Q: What is the target, and where does the binder sit?

A: It is a bacterial protein containing a SnoaL-like domain. A 65-residue minibinder covers a site built from helices, strands and loops, with a nonpolar patch flanked by charged side chains. All structures and binding effects described here are computed, and none are measured.

Q: These are the starting sequences.

Target: MKKSISAALATTVLVCAACSSPVSVEEQTMTLSNKEKAVALLNSIETGDQKAVAYVNPDKYTQHNLAVADGLAGFGALLQALPKGSAKVDIKRAFQDGDYVFTHTDYNFFGPKVGFDLFRFEDGLIVEHWDNLTEKAAPNPSGRTQLDGPTTVSDSDKTEQNKALVADFVDTILVKGDFAQLGRFIDKGDANYLQHNSAIADGLNGLGKALEEMAKQGIKMVFTKNHIVLGEGSFVLSISEGSFGGEHVSFYDLFRVENDKIVEHWDIIEPIPTKDRWKNNNGKFGF

Binder: MKIRIYIRRDDPDGGRYFFEIYRENGDGDEDLIFSEPPKFPSSEEAADFLRDFFKDSDNYEIIVE

The two are predicted to dock like this:
Amino acid sequence: MKKSISAALATTVLVCAACSSPVSVEEQTMTLSNKEKAVALLNSIETGDQKAVAYVNPDKYTQHNLAVADGLAGFGALLQALPKGSAKVDIKRAFQDGDYVFTHTDYNFFGPKVGFDLFRFEDGLIVEHWDNLTEKAAPNPSGRTQLDGPTTVSDSDKTEQNKALVADFVDTILVKGDFAQLGRFIDKGDANYLQHNSAIADGLNGLGKALEEMAKQGIKMVFTKNHIVLGEGSFVLSISEGSFGGEHVSFYDLFRVENDKIVEHWDIIEPIPTKDRWKNNNGKFGF
Amino acid sequence: MKIRIYIRRDDPDGGRYFFEIYRENGDGDEDLIFSEPPKFPSSEEAADFLRDFFKDSDNYEIIVE
Repeated sequence: MKKSISAALATTVLVCAACSSPVSVEEQTMTLSNKEKAVALLNSIETGDQKAVAYVNPDKYTQHNLAVADGLAGFGALLQALPKGSAKVDIKRAFQDGDYVFTHTDYNFFGPKVGFDLFRFEDGLIVEHWDNLTEKAAPNPSGRTQLDGPTTVSDSDKTEQNKALVADFVDTILVKGDFAQLGRFIDKGDANYLQHNSAIADGLNGLGKALEEMAKQGIKMVFTKNHIVLGEGSFVLSISEGSFGGEHVSFYDLFRVENDKIVEHWDIIEPIPTKDRWKNNNGKFGF
Repeated sequence: MKIRIYIRRDDPDGGRYFFEIYRENGDGDEDLIFSEPPKFPSSEEAADFLRDFFKDSDNYEIIVE
């Protein structure tokens, strides 16, 4: 039944019937997806909205950012210390894989940064958090930023095969160093491998030039362990441990897969400080 | 809440400066909030950054070490 559109009188009907209480945080917790909760929690860093803290399990929150104190109390203290309006959070892309939610974010957080965040959920509450952060850089040699490219998941029916392809790539190429097999994963031509690393150009040619330059400078990149591969459709995240220029590092590599080939890559390499500088005891990984 | 911020130098990282932010608990105790990695070429640059960042707050103290 269409309501009478006596605009003055329709306001009386609409106002009275629609003035029920706002949706409570408890109702939102029961109706939001894990992805929506993780996004809301990250946005609370910018907005200061305390409602999203309710999406964190108050008795179980394991922090793997080694610069931050453990637990929900550690996160709450960080939020209280930030001046209002000092932080910016612009989430560019996200995916969910089972109990994990991944985000890729343009931050201002003590200066411009790029971040990968990972959240683990139990029973609809956040119980664990990881990140890799780096200083935001200028566009790379191909004119790409660390943040541009596709923002939405595609090919949702191909999640498991895309994860398997990237896991094979990480093991064969990155961990084992069998670069003769690159063509199984990445097609020739600059347009067939879009690169977002701040120092590396598009294509296998750009990758090859970067590897050659590292070798000339005596810089070694070593992947010692792949900890986990997560994905949703076209997006696949690999988290690995190793060294870069002799420094212990955390490798986060985000790939886009299309037609059974790796076609796009973003990364963040974060140094892992010595344990005397850790602000929690959980380590960078703990998968 | 009162914040105490230490500016420190990391000699193995080329002598660049970092900062650590603590919350005071009273009685001289403090809890860590956050540690920014080494990135400032001088303690004065780190201090200038922090003064601008906290410019609307009266509840912080910067200590250069």

One design makes M1→T, F19→V and I33→Y in the binder. The loop residue M1 touches target Q80 and A81; in the strands, F19 touches target F110, and I33 target A77, L78 and A81. Is predicted binding tighter or looser?

A: Looser, so the starting binder remains the current lead. T1 and V19 make no steady contact, and Y33 only grazes target A67 and V68. Lost nonpolar packing probably explains it, though no single change can be blamed.

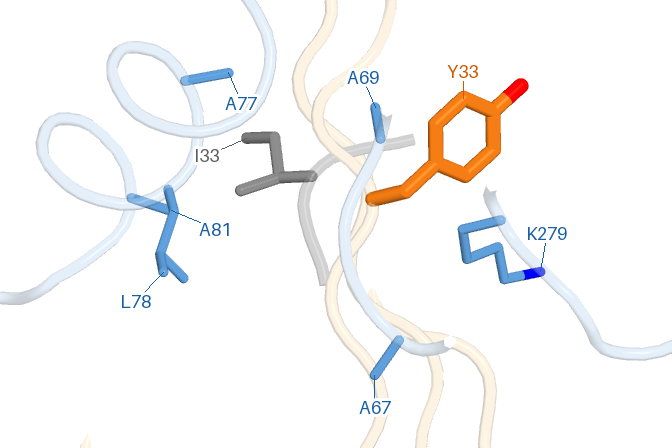
I33→Y is shown with target A77, L78 and A81, with the old side chain gray, the new one orange and target residues blue. Here and below, any dashes link polar atoms that lie close in one sampled model; the description keeps to bonds found in a majority of the models.

Q: Binder D13, in a loop, has no steady target contact. Should D13→K bind worse?

A: No, it should bind about the same, and the current lead stays. K13 forms a salt bridge with target E247, but an exposed pairing may barely repay the cost of shedding water.

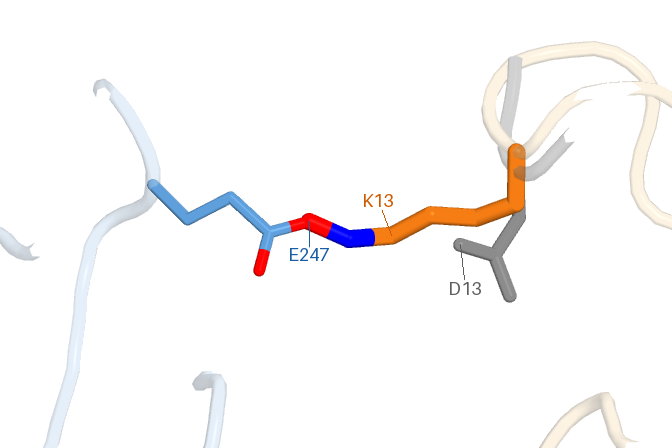
D13→K is shown with target E247.

Q: Binder E20, in the second strand, forms a salt bridge with target K279, and F54, in the helix, rests on target P83. Are E20→L and F54→R together a gain or a loss?

A: A large predicted loss, and both are dropped. No reliable bound arrangement emerges, so there are no contacts to read. Removing a charge pair could hurt, as could putting a charge against proline.

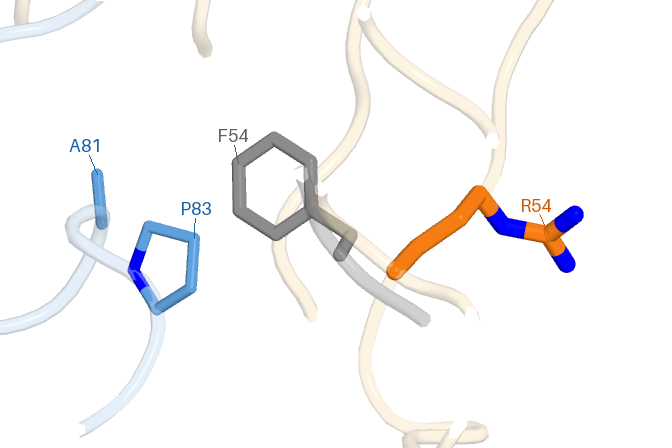
F54→R is shown with target A81 and P83.

Q: In the binder's strands, I3 touches target A81, E20 pairs with target K279, and S35 touches K279 while hydrogen bonding backbone to backbone with target A67. Is binding impaired by I3→L, E20→D and S35→A?

A: No, it is predicted to be preserved, and the current lead is unchanged. L3 still touches A81, D20 keeps the salt bridge, and A35 keeps the backbone bond, which needs no particular side chain. Similar chemistry seems to do similar work.

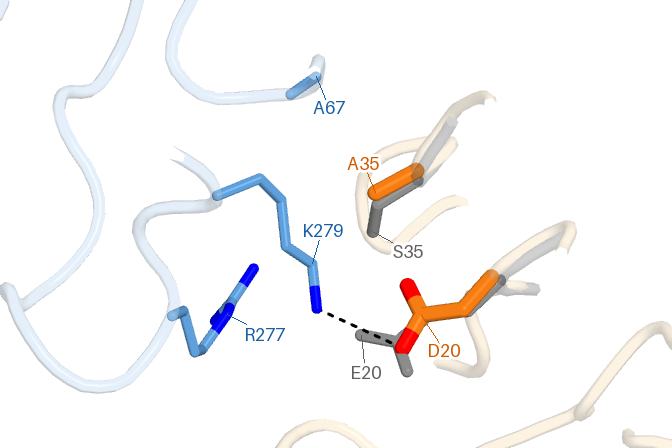
S35→A and E20→D are shown with target A67, R277 and K279.

Q: Binder F34, in the third strand, lies against target A67, V68, F109 and F110, while S57, in a loop, has no steady contact. After F34→Y and S57→Y, does the binder attach better?

A: Yes, it is predicted to, and this design becomes the current lead. Y34 also reaches target L78. Y57 lies against target A81 and P83 and hydrogen bonds to the backbone of Q80. That new foothold plausibly helps, though the changes' shares are unknown.

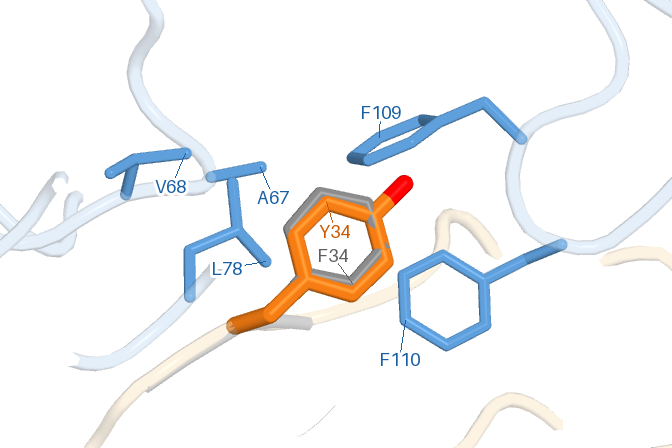
F34→Y is shown with target A67, V68, L78, F109 and F110.

Q: In the current lead, binder D13 sits near the like charge of target E247. Is D13→K an upgrade here?

A: No, the prediction is a sideways move, and D13 stays. K13 finds no steady partner, which suggests that this loop position matters little whichever charge it carries.

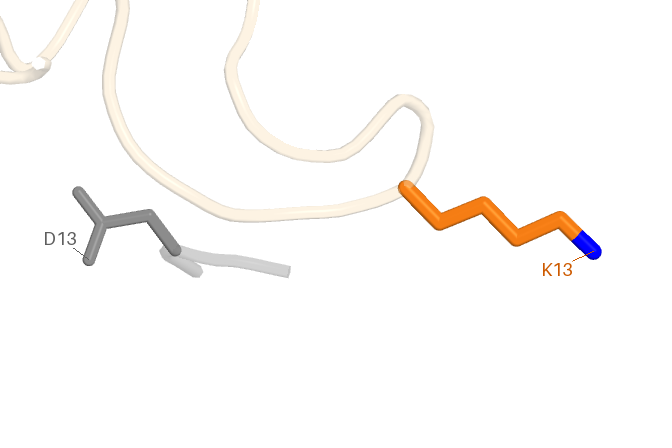
D13→K is shown with the old binder laid onto the new pose and no target residue close enough to draw.

Q: Binder E20 pairs with target K279, and Y34 covers the nonpolar patch around target F109 and F110. With E20→V and Y34→F, is binding tighter or looser?

A: Looser in the model, so neither is kept. F34 touches the same residues as tyrosine, including L78, whereas V20 loses hold of the target. The missing salt bridge is the likelier cause, although the lost hydroxyl may contribute.

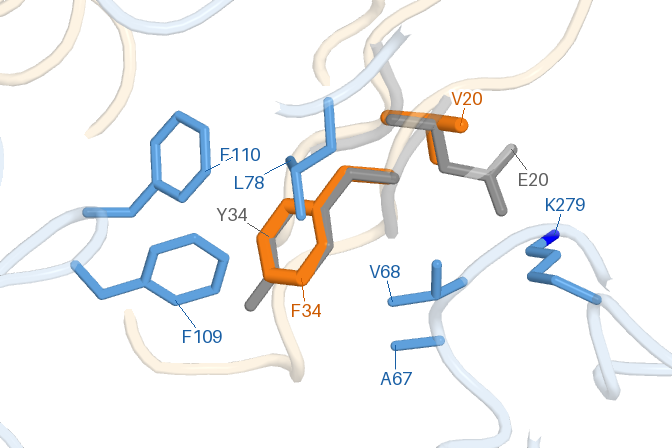
Y34→F and E20→V are shown with target A67, V68, L78, F109, F110 and K279.

Q: Binder Y34 contacts target A67, V68, L78, F109 and F110. Should Y34→K alone bind worse?

A: Yes, it is expected to, and Y34 stays. K34 reaches all but A67, while binder K39 loses its hydrogen bond to the backbone of target F110. Lysine's chain can lie along a greasy surface, but it probably fills the space less well than a ring, and its charge is costly to bury.

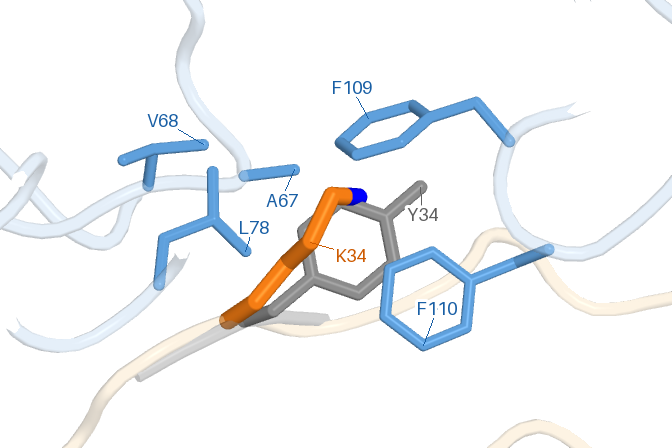
Y34→K is shown with target A67, V68, L78, F109 and F110.

Q: Is E20→H, which replaces the binder's salt-bridge partner for target K279, a gain or a loss?

A: A computed loss, so E20 remains. H20 scarcely reaches K279, and binder I33 and Y34 give up some packing. With only this position changed, the result points to the value of a negative charge, which histidine does not supply.

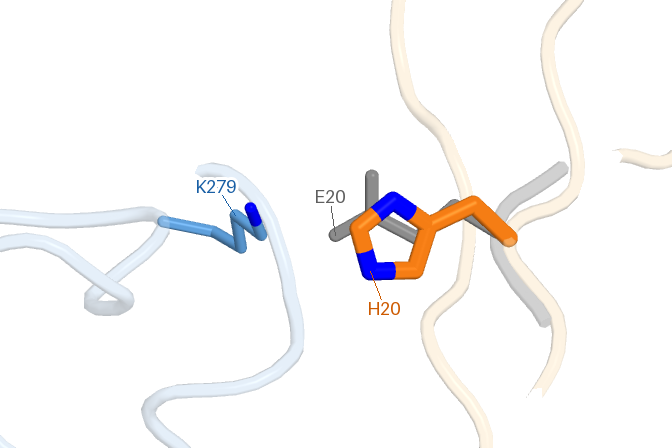
E20→H is shown with target K279.

Q: In the binder's helix, F54 now touches target P83 and F110. Is binding impaired by F54→Y?

A: Not at all; it is predicted to be enhanced, making this the current lead. Y54 keeps that packing and adds a hydrogen bond to the backbone of target A81. The hydroxyl is the only chemical difference, so that bond is the likely reason.

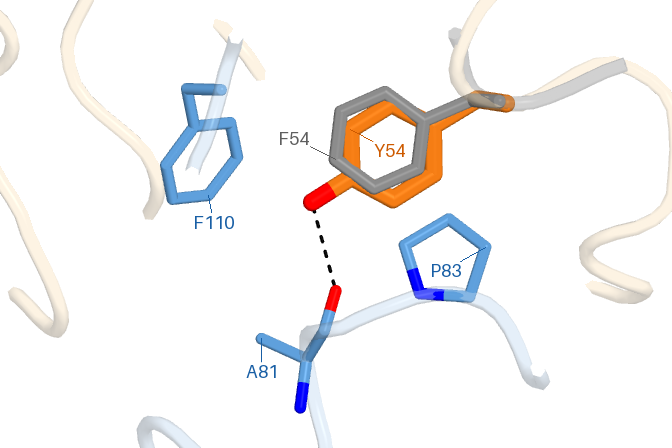
F54→Y is shown with target A81, P83 and F110.

Q: Binder F18, in the second strand, leans on target R277. Binder Y57 bonds to the backbone of target Q80 and touches A81, L82 and P83. After F18→Y and Y57→I, does the binder attach better?

A: No, it is modelled to attach less well, and both are set aside. Y18 still leans on R277, but I57 retains only P83. Binder R23 picks up a hydrogen bond to Q80, apparently too little to replace tyrosine's ring and hydroxyl.

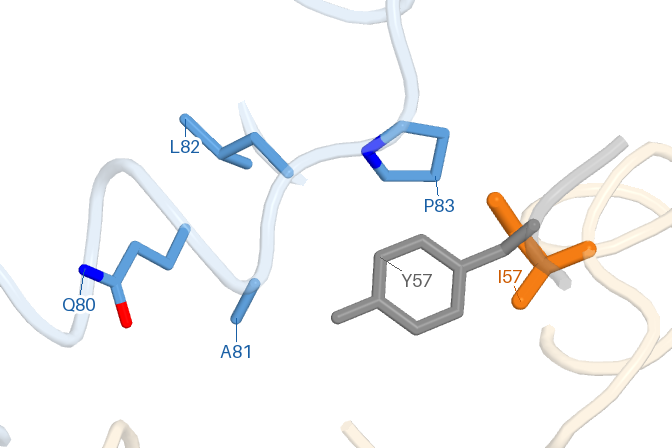
Y57→I is shown with target Q80, A81, L82 and P83.

Q: In the third strand, binder E36 forms a salt bridge with target K113 but lies near the like-charged target E135. Binder E20 pairs with target K279. Is E20→D with E36→V an upgrade?

A: No, it is a predicted downgrade, and the current lead holds. D20 keeps its salt bridge. V36 touches target F110 but cannot pair with K113, and binder K39 loses its bond to the F110 backbone. Since E20→D was tolerated in an earlier design, E36→V is the stronger suspect.

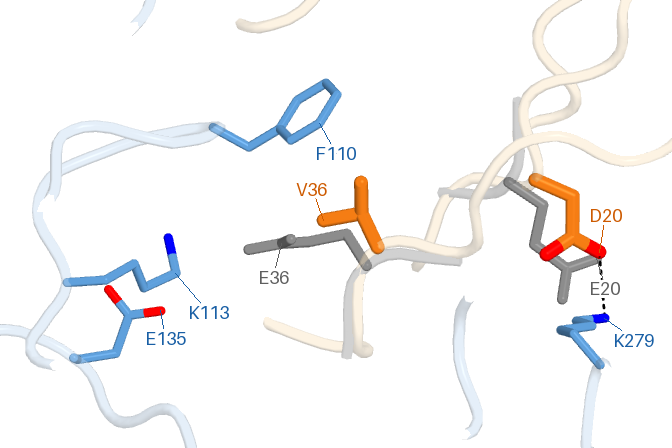
E36→V and E20→D are shown with target F110, K113, E135 and K279.

Q: The binder's loop residue D10 forms a salt bridge with target R277, as E20 does with target K279. Do D10→Q and E20→W make binding tighter or looser?

A: Looser, by the prediction, so neither carries forward. Q10 has a backbone hydrogen bond to R277, and W20 has no steady contact. Both charge pairs vanish, and the earlier changes at position 20 suggest that its loss could be enough.

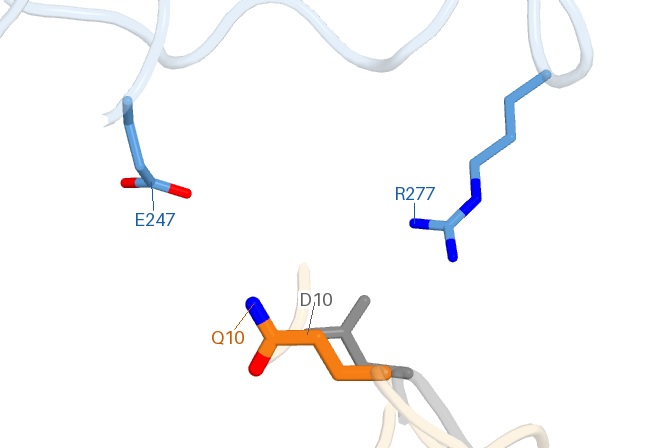
D10→Q is shown with target E247 and R277.

Q: In the binder's strands, I3 now just brushes target A81, F18 leans on target R277, and L32 touches target K279. Should I3→L, F18→Y and L32→P bind worse?

A: No, they should bind better, and all three enter the current lead. L3 settles against A81, Y18 stays on R277, and P32 only skims target A69 and K279. These contacts do not readily explain the gain. Proline might stiffen the backbone, but no design tests it alone.

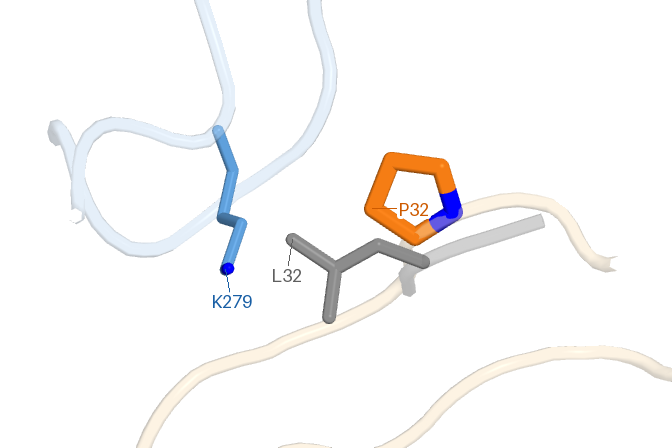
L32→P is shown with target K279.

Q: In the binder's loops, D10 pairs with target R277 and P38 lightly touches it. Are D10→N and P38→A a gain or a loss?

A: Seemingly neither; the prediction is a wash, so the current lead stands. N10 hydrogen bonds to R277, and A38 has no steady contact. A neutral polar partner appears sufficient here.

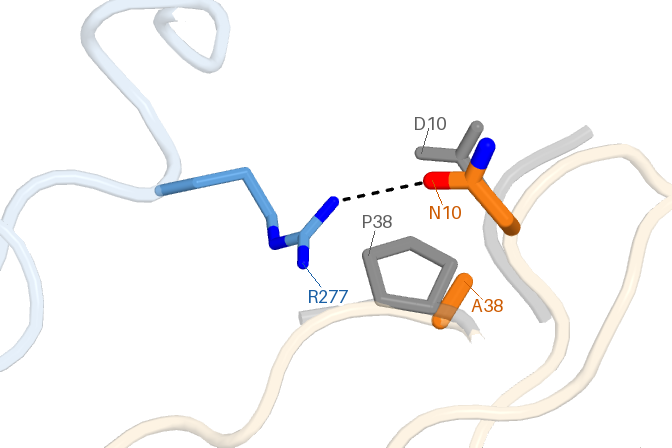
D10→N and P38→A are shown with target R277.

Q: Which design is best overall?

A: The one carrying I3→L, F18→Y, L32→P, F34→Y, F54→Y and S57→Y. It is predicted to bind far better than the starting binder, with a confidently modelled interface.

Its sequence: MKLRIYIRRDDPDGGRYYFEIYRENGDGDEDPIYSEPPKFPSSEEAADFLRDFYKDYDNYEIIVE

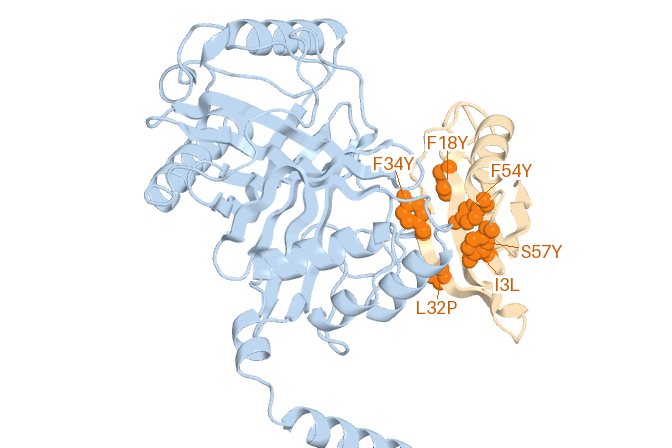
The whole final complex shows the target in pale blue, the binder in pale orange and the side chains that differ from the start as orange spheres.

Q: What does this target want from a binder?

A: The predictions favor a nonpolar center, with an aromatic ring at binder position 34 against target V68, L78, F109 and F110. Binder F19, I21, F49 and F53 also surround target F110, and I33 covers target A77, L78 and A81. Tyrosines at binder 54 and 57 suit the edge, touching target P83 while bonding to the backbone of A81 and Q80; the evidence is cleanest for 54.

They also favor an acidic side chain at binder 20 for target K279 and, less certainly, at 36 for target K113. Binder 13 tolerates either charge, and 10 appears to accept asparagine. They argue against removing the acid at 20 or putting lysine at 34 and, from combined changes only, against arginine at 54, isoleucine at 57, or disturbing the packing at 1, 19 and 33 together.